# Substitutions in an antibody Fv against an integrase DNA-binding domain

The target is an integrase DNA-binding domain-containing protein from Xanthomonadaceae.

Target sequence: MLTDTKLRSLKPRASVYRMADCTGLAIEVRPTGSKQWRCRYRFAGKANMAALGEYPSMSLQQARAERDRLRALLKGG

Starting Fv, numbered sequentially along each chain: VH: EVQLVESGGDLVKPGGSLKLSCAASGFTFSSYAMSWVRQTPDKRLEWVATIFQKGDYIYYPDSVKGRFTISRDNAKNTLYLQMSSLKSEDSAMYYCARGKSEDGSPPAYWGQGTLVTVSA VL: DIVMTQSPSSLTVTAGEKVTMSCTSSQSLLDRYYGRNYLTWYQQKPGQPPKVLIYWASTRESGVPDRFTGSGSGTDFTLTISSVQAEDLAVYYCQNDGDELLTFGGGTKLELK

The predicted pose of the binder on its target:
């Protein structure tokens, strides 16, 4: 879904927005221009969101790996 | 305490050029995205341009893209709009506007405007 | 571009009456992640610039009286004035602020009889 080309092209807007990758991972673009990795997950029947790190210091590959680690931990209880 | 004072509005002929200025005070100018919004004689509001804090991100609608250039001088606390190839439909009151917060939200603080009239 | 449509274009009411006006967007303004709608209502009194009345569809700006209520979500939004007062004579605009291109509705003019 996301690529490095797409990530580099994302510009801030007047309000915060997100672009989805897959499996709960998204990049959040803040009006300041900050790009932050977010991951949606469910815990105890409730939807939650985790902040994983900031792009580009955390790469797309690293963000996908962190999402997978988080989801594995929650599944194993 | 937030103050925005527009200037440079004038009567111009079609095809002409004009540069608007907006002097900002009462806040840290470099911390906010700034916009120009115009109000046409029929009272319709139309967003014209936005420039982000460092001048590195700029948006225009298609109606003015290629003809208008928004810029800012953060050292002088001043926002600019360079208009060229002016048309009669560009006649409007031009407002300078600051976003509500440093982390975005709508144009919240507006100046009193400067009038641009494009007429043969 | 997200098209913003307001209705009615004008209203004439008696002071003390309840007023409701509508704003619709051609695309959803809902941020499902934060549960926010990026829709702003402005009030413009004669001879003045527009002033933010309500942001995020339902949050009153500081100093705005309780008689002003914003509601709705997604594509359909409403501004309600529970008991109109003389100082409410104005044009009311809604605005999309969730897209890269900001767009305004055509306005609703409120007149008192």
């Amino acid at each position: 879904m996301l690529t490095d080309t797409k990530l580099r092209s994302l510009k801030p807007r007047a309000s915060v927005y997100r672009m989805a990758d897959c499996t709960g991972l998204a990049i959040e673009v803040r009006p300041t221009g900050s790009k932050q990795w977010r991951c949606r997950y469910r815990f105890a029947g409730k939807a939650n969101m985790a902040a994983l790190g900031e792009y580009p210091s955390m790469s797309l590959q690293q963000a996908r790996a962190e999402r997978d680690r988080l989801r594995a931990l929650l599944k194993g209880g | 305490e937030v103050q925005l004072v527009e200037s440079g509005g004038d009567l111009v002929k079609p095809g002409g050029s004009l540069k608007l200025s907006c002097a900002a005070s009462g806040f840290t100018f470099s911390s906010y995205a700034m916009s120009w919004v115009r109000q046409t004689p029929d009272k319709r509001l139309e967003w014209v341009a936005t420039i982000f804090q460092k001048g590195d991100y700029i948006y225009y609608p298609d109606s003015v893209k290629g003809r208008f250039t928004i810029s800012r001088d953060n050292a002088k606390n001043t926002l600019y709009l360079q208009m060229s190839s002016l048309k009669s439909e560009d006649s409007a009151m031009y407002y300078c506007a600051r976003g509500k917060s440093e982390d975005g939200s709508p144009p919240a603080y507006w100046g009193q405007g400067t009038l641009v009239t494009v007429s043969a | 571009d997200i098209v913003m449509t307001q209705s009615p274009s004008s209203l004439t009411v008696t002071a003390g009456e309840k007023v409701t006006m509508s704003c619709t967007s051609s695309q959803s303004l809902l941020d499902r992640y934060y549960g926010r709608n990026y829709l702003t209502w402005y009030q413009q009194k004669p001879g003045q610039p527009p002033k933010v009345l309500i942001y995020w569809a339902s949050t009153r700006e500081s100093g705005v009286p309780d008689r002003f209520t914003g509601s709705g979500s997604g594509t359909d939004f409403t501004l309600t004035i529970s008991s109109v007062q003389a100082e409410d004579l104005a044009v009311y605009y809604c605005q999309n602020d969730g897209d890269e291109l900001l767009t305004f509705g055509g306005g609703t003019k409120l007149e008192l009889k």

All structures and effects described here come from computer prediction, and none has been checked by experiment.

## Round 1: heavy Asp103Arg and Ser105Tyr, light Asp31Met and Glu100Tyr

These substitutions are predicted to weaken binding greatly, leaving no reliable pose. In the starting design, heavy Asp103 and light Asp31 form salt bridges with target Arg30 and Arg18, light Glu100 rests against target Arg13, and heavy Ser105 shares a backbone hydrogen bond with target Ala14. Stripping acids from an interface with so much arginine is a likely cause. The starting design remains the running best.

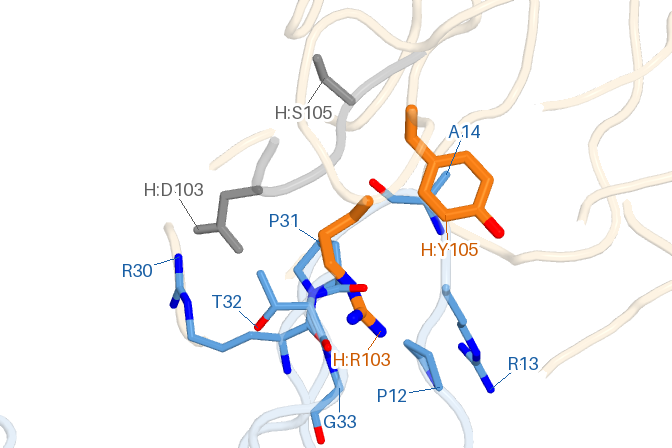
Heavy Asp103Arg and Ser105Tyr, overlaid on the earlier pose near target Ala14 and Arg30, with old side chains gray, new ones orange and target residues blue. Here and below, any dashes link polar atoms that lie close in one sampled model; only those that persist from model to model count as bonds in the text.

## Round 2: heavy Ser105Leu, light Tyr34Asn, Asp97Arg and Asp99Gly

Predicted affinity decreases sharply, and the variant is dropped. Light Tyr34, in CDR-L1, packs against target Val16, Arg18 and Glu28 and hydrogen-bonds to Glu28, a reach that asparagine probably lacks. Heavy 105 and light 97 bond through their backbones, and light Asp99 only grazes target Arg13, but the light substitutions also add positive charge near a basic surface.

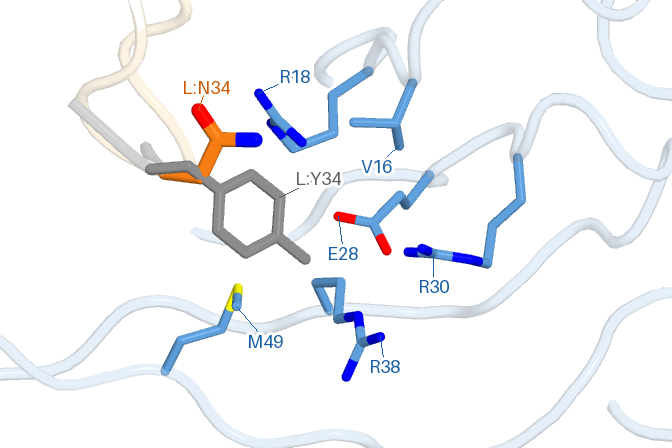
Light Tyr34Asn, overlaid on the earlier pose near target Val16, Arg18 and Glu28.

## Round 3: light Tyr34Phe and Gly98Ser

This pair is predicted to diminish binding severely and is discarded. Phenylalanine keeps the ring at light 34 but lacks the hydroxyl that can bond to target Glu28, suggesting that packing alone is insufficient. However, light Gly98 skims target Arg13 and Ser15, and a side chain there could also disturb CDR-L3.

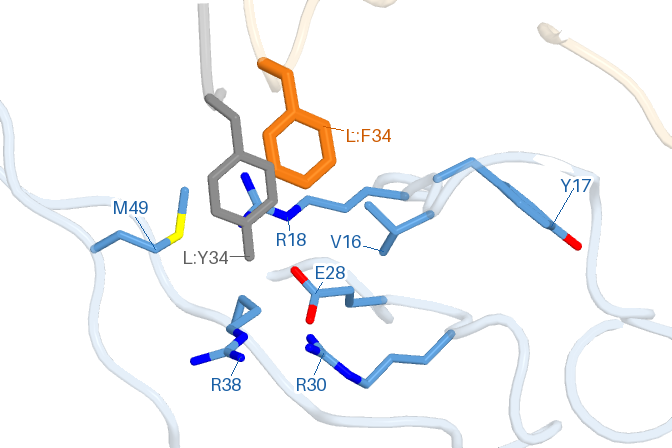
Light Tyr34Phe beside target Val16, Arg18 and Glu28.

## Round 4: heavy Tyr59Arg, light Asp31Gln

Predicted affinity decreases steeply, so the starting design stands. Heavy Tyr59, in CDR-H2, lies against target Lys11 and Pro12 and hydrogen-bonds to the Pro12 backbone. Arginine would replace that ring with a positive charge beside a lysine, while neutral glutamine at light 31 cannot keep the salt bridge to target Arg18.

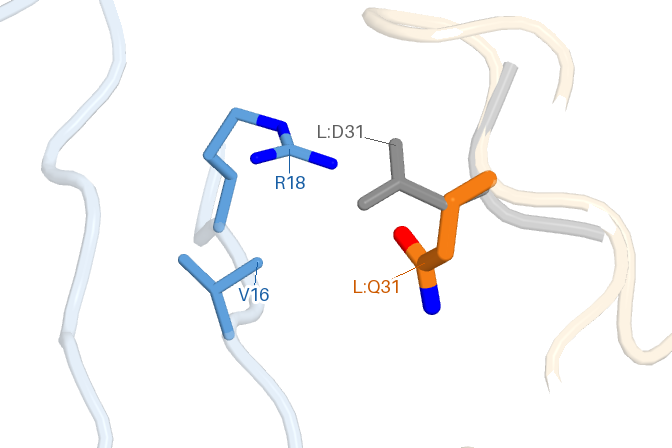
Light Asp31Gln, overlaid on the earlier pose near target Val16 and Arg18.

## Round 5: heavy Gly99Met and Ser101Val, light Arg32Glu and Asp97Met

Together these are predicted to strengthen binding, and the variant becomes the running best. In CDR-H3, Met99 now brushes target Ala14 and Val101 brushes target Pro31 and Thr32, where the old residues had no stable contact. Light Met97 keeps the backbone hydrogen bond to target Ser15, which evidently needs no aspartate. Light 32 has no lasting contact before or after, though its new negative charge may suit the basic target.

Neighbors shift too. The backbone bond to target Ala14 passes from heavy Ser105 to Gly104, heavy Asp103 gains packing against target Val16, and light Tyr34 stops packing against target Arg18. No single substitution can be credited.

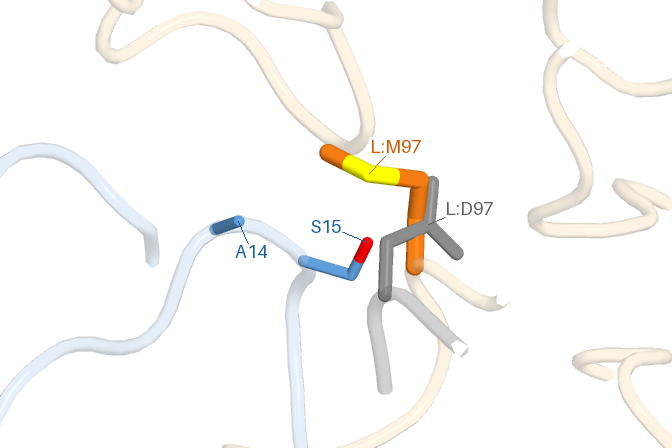
Light Asp97Met beside target Ala14 and Ser15.

## Round 6: heavy Tyr57Trp, light Tyr38Ala

The pair is predicted to weaken binding markedly and is not kept. Heavy Tyr57 sits against target Lys11 and Pro12, where tryptophan may fit poorly. Light Tyr38, in CDR-L1, covers target Ser15, and alanine would remove most of that cover.

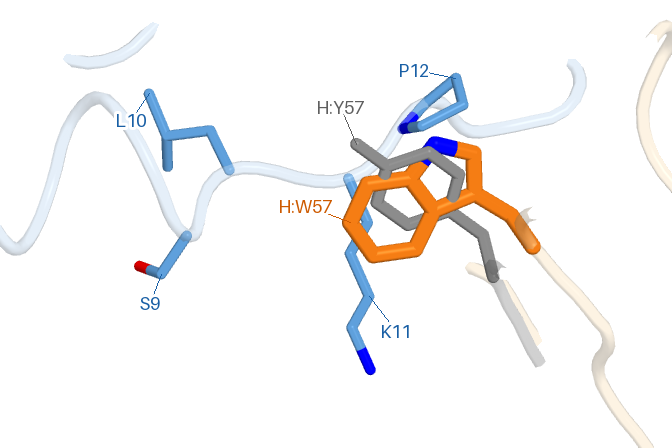
Heavy Tyr57Trp beside target Lys11 and Pro12.

## Round 7: heavy Phe52Val and Tyr57Val, light Asp99Gln and Glu100Gly

A large decrease in predicted affinity rules this variant out. The heavy valines replace rings that line target Lys11, Pro12 and Arg13. The light substitutions remove the acids near Arg13, including Glu100, which forms a salt bridge with it in the running best. That arginine would thus lose both packing and charge partners.

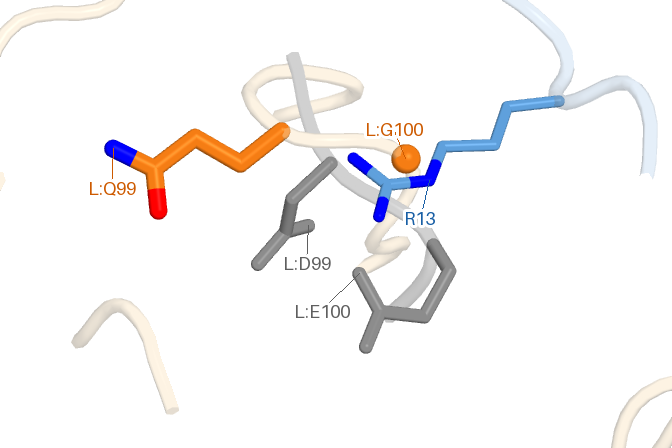
Light Glu100Gly and Asp99Gln, overlaid on the earlier pose near target Arg13.

## Round 8: heavy Phe52Trp and Tyr57Ala

This pair is predicted to boost binding and is carried forward as the running best. Trp52 keeps phenylalanine's packing against target Pro12 and Arg13, extends to Ala14, and hydrogen-bonds to the backbone of target Pro31. Its indole NH offers a donor that phenylalanine lacks. Ala57 still contacts target Lys11 and Pro12, so a ring is not essential there. The new contacts point to tryptophan, though the two substitutions arrive together.

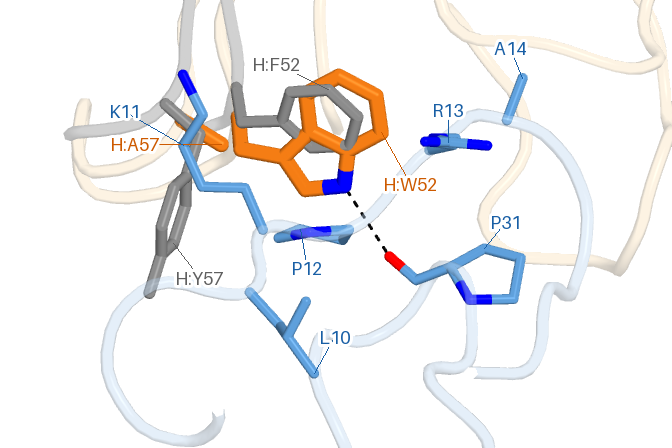
Heavy Phe52Trp and Tyr57Ala beside target Lys11, Pro12, Arg13, Ala14 and Pro31.

## Round 9: light Asp31Glu and Tyr38Arg

Predicted affinity decreases dramatically, and the running best is unchanged. Glutamate preserves the charge at light 31, but its extra length could misalign the salt bridge with target Arg18. Arginine at light 38 trades the ring against target Ser15 for a positive charge that this surface may repel.

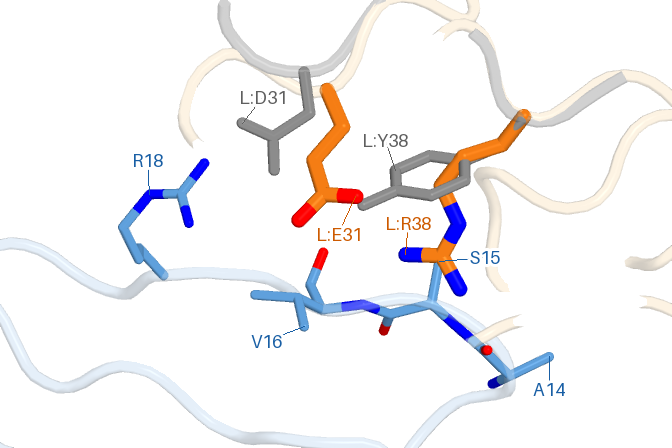
Light Tyr38Arg and Asp31Glu, overlaid on the earlier pose near target Ser15 and Arg18.

## Round 10: heavy Trp52Phe and Ala57Tyr, light Tyr38Arg and Met97His

The combination is predicted to diminish binding greatly and is set aside. The heavy substitutions give up tryptophan's bond to target Pro31, but merely restore the pairing that works in round 5. Suspicion therefore falls on the light substitutions, both at positions touching target Ser15.

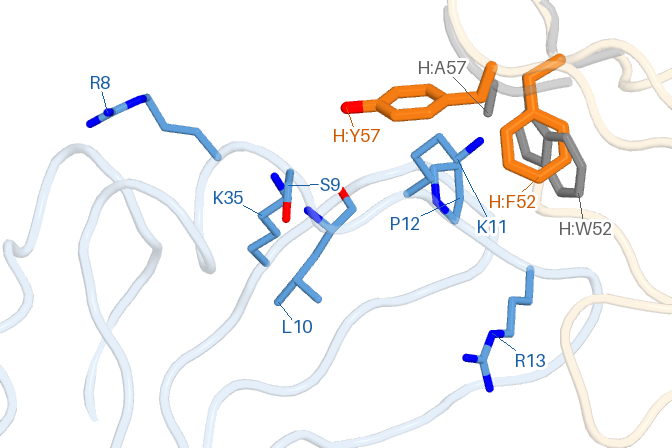
Heavy Trp52Phe and Ala57Tyr, overlaid on the earlier pose near target Lys11, Pro12 and Arg13.

## Round 11: light Tyr34Arg and Tyr38Leu

These are predicted to weaken binding severely, and neither is retained. In the running best, light Tyr34 hydrogen-bonds to both target Glu28 and Arg30. Arginine might pair with the glutamate but would probably repel Arg30, whereas a hydroxyl can serve both. Leucine also removes the flat ring against target Ser15.

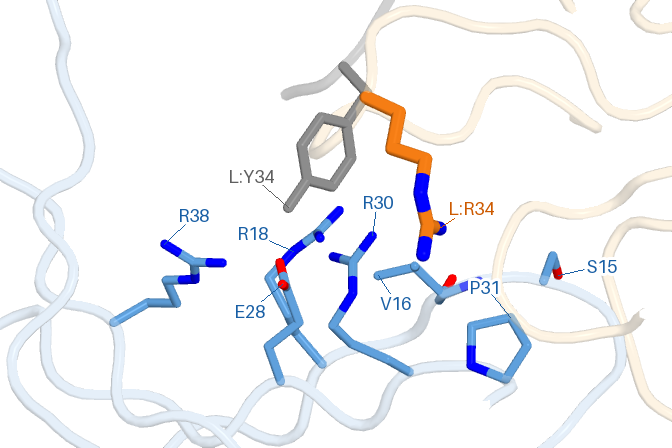
Light Tyr34Arg, overlaid on the earlier pose near target Val16, Glu28 and Arg30.

## Round 12: heavy Met99Ala, light Tyr38Leu

Predicted affinity decreases by a wide margin, so the round 8 design stays. Heavy Met99 makes only glancing contact with target Ala14, while light Tyr38 packs against Ser15. Losing the tyrosine seems the likelier cause, although methionine could also be supporting CDR-H3.

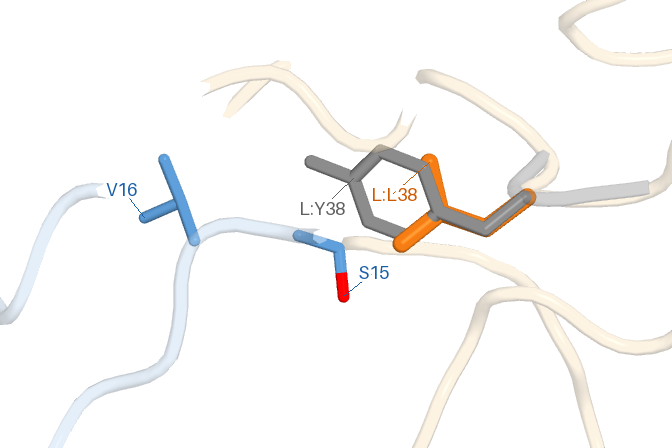
Light Tyr38Leu, overlaid on the earlier pose near target Ser15 and Val16.

## Round 13: heavy Trp52Phe, light Tyr33Phe

Predicted affinity is essentially unchanged, and the running best is kept. Heavy Phe52 holds target Pro12 and Arg13 but loses Ala14 and the bond to Pro31, while light Leu102 gains packing against Ala14. Light Phe33 gives up tyrosine's hydrogen bond to the target Met49 backbone, yet packs against target Arg18 and Arg40 as well as Met49. Gains may offset losses, and neither hydrogen bond appears indispensable.

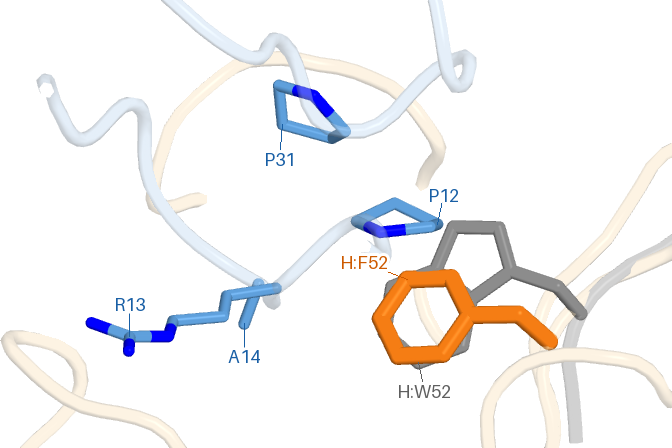
Heavy Trp52Phe beside target Pro12, Arg13, Ala14 and Pro31.

## Round 14: heavy Ala57Leu, light Tyr38Phe, Gly98Ile and Leu102Phe

This set is predicted to diminish binding sharply and is dropped. Isoleucine and phenylalanine add bulk to CDR-L3, where Gly98 and Leu102 lightly touch target Ser15 and Ala14, so crowding is plausible. Light 38 also loses its hydroxyl near Ser15, and heavy 57 gains a branched side chain beside target Lys11 and Pro12. These effects cannot be separated.

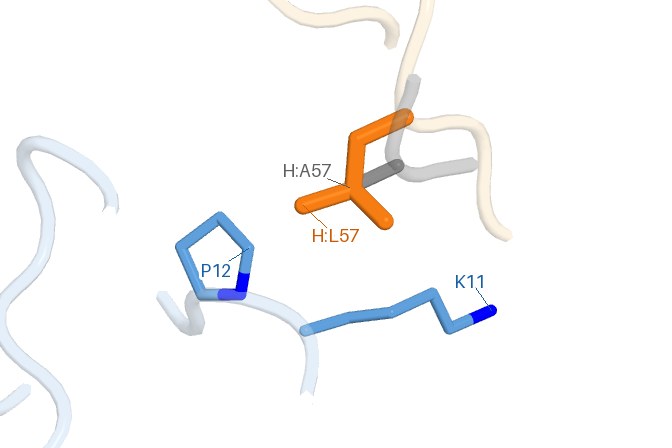
Heavy Ala57Leu, overlaid on the earlier pose near target Lys11 and Pro12.

## Round 15: heavy Ser105Val, light Glu100Asp

Predicted affinity decreases steeply, leaving the running best in place. Light Glu100 packs against target Arg13 and forms a salt bridge with it, and the shorter aspartate may not reach. Heavy Ser105 only skims target Ala14, but branched valine could distort the loop beside Gly104.

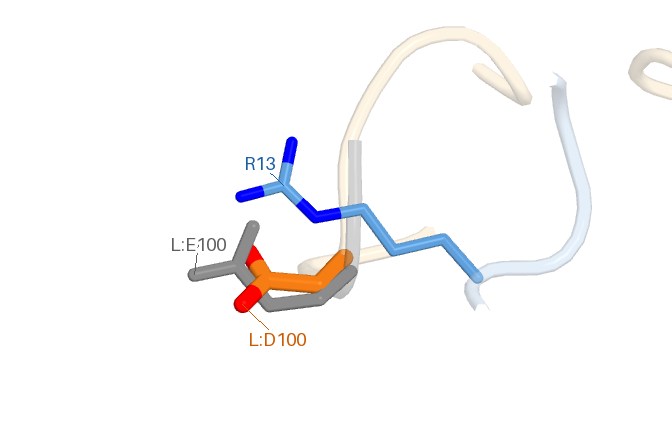
Light Glu100Asp, overlaid on the earlier pose near target Arg13.

## Round 16: heavy Ala57Tyr, light Glu61Tyr

The pair is predicted to strengthen binding and gives a new running best. Heavy Tyr57 returns, now alongside Trp52, and contacts target Lys11 and Pro12 as alanine did, perhaps over a broader surface. Light 61, in CDR-L2, has no persistent target contact with either side chain. Heavy Val101 gains packing against target Pro31, while light Glu100 loses its packing against target Arg13 but keeps the salt bridge. The contacts explain this gain only partly.

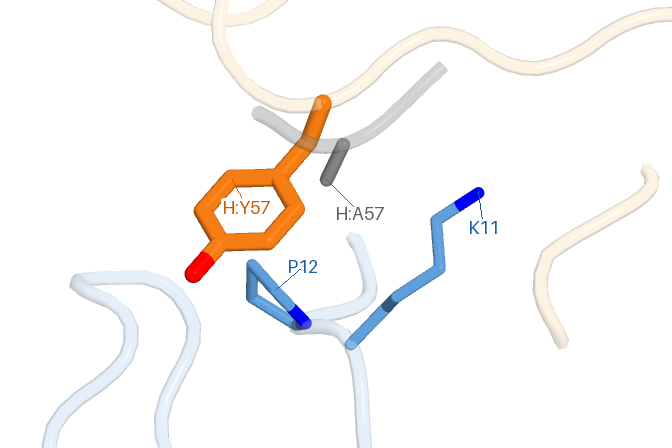
Heavy Ala57Tyr beside target Lys11 and Pro12.

## Round 17: heavy Tyr57Lys, light Tyr38His

These substitutions are predicted to weaken binding greatly and are discarded. Lysine at heavy 57 would put a like charge beside target Lys11. Histidine at light 38 offers a smaller, more polar ring that may cover target Ser15 less well.

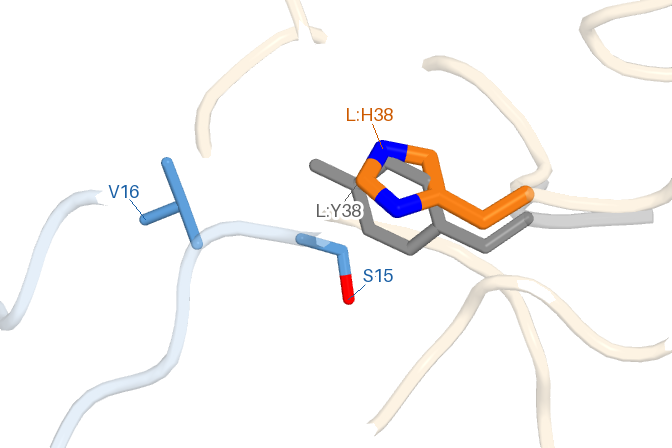
Light Tyr38His, overlaid on the earlier pose near target Ser15 and Val16.

## Round 18: heavy Tyr59Trp, Asp103Lys and Gly104His, light Asp99Tyr

Predicted affinity decreases drastically, and the running best holds. Heavy 59 loses the hydroxyl suited to bonding with the target Pro12 backbone. Heavy Asp103 by now hydrogen-bonds to the target Val16 backbone, a role lysine is unlikely to fill. Histidine could strain the loop where heavy Gly104 bonds to target Ala14, and light 99 loses an acid near target Arg13.

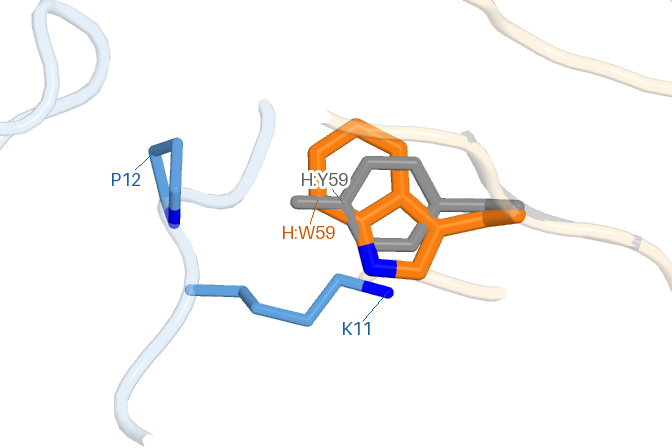
Heavy Tyr59Trp, overlaid on the earlier pose near target Lys11 and Pro12.

## The final design

The round 16 design is the best overall, with a confidently modelled interface and far stronger predicted binding than the start. It carries heavy Phe52Trp, Gly99Met and Ser101Val, and light Arg32Glu, Glu61Tyr and Asp97Met.

Final sequence: VH: EVQLVESGGDLVKPGGSLKLSCAASGFTFSSYAMSWVRQTPDKRLEWVATIWQKGDYIYYPDSVKGRFTISRDNAKNTLYLQMSSLKSEDSAMYYCARMKVEDGSPPAYWGQGTLVTVSA VL: DIVMTQSPSSLTVTAGEKVTMSCTSSQSLLDEYYGRNYLTWYQQKPGQPPKVLIYWASTRYSGVPDRFTGSGSGTDFTLTISSVQAEDLAVYYCQNMGDELLTFGGGTKLELK

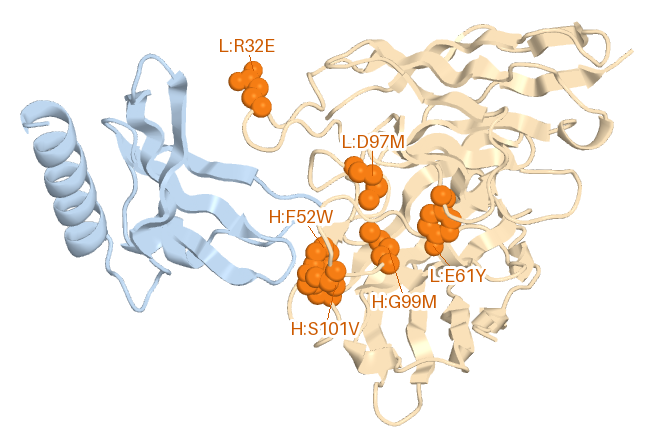
The whole final complex, with the target pale blue, the binder pale orange and side chains that differ from the start as orange spheres.

## What the predictions favor

The predictions favor a binder that grips the target loop from Lys11 to Val16. Heavy Trp52, Tyr57 and Tyr59 supply aromatic packing, although phenylalanine at 52 and alanine at 57 are tolerated. The backbones of heavy Ile58, heavy Gly104 and light Met97 hydrogen-bond to target Lys11, Ala14 and Ser15, respectively. Heavy Val101 adds a small hydrophobic side chain against target Pro31 and Thr32.

Acids are favored at light Asp31 and Glu100, opposite target Arg18 and Arg13, and at heavy Asp103, beside the target Val16 backbone. Tyrosine is favored at light 34, linking target Glu28 and Arg30, and at light 38, covering target Ser15. Light 33 accepts tyrosine or phenylalanine against target Met49.

The predictions disfavor adding positive charge at the interface, changing the length of the salt-bridging acids, enlarging light Gly98 or heavy Gly104, and replacing light Tyr34 or Tyr38. Each of these is tested only alongside other substitutions, so the individual lessons remain inferences.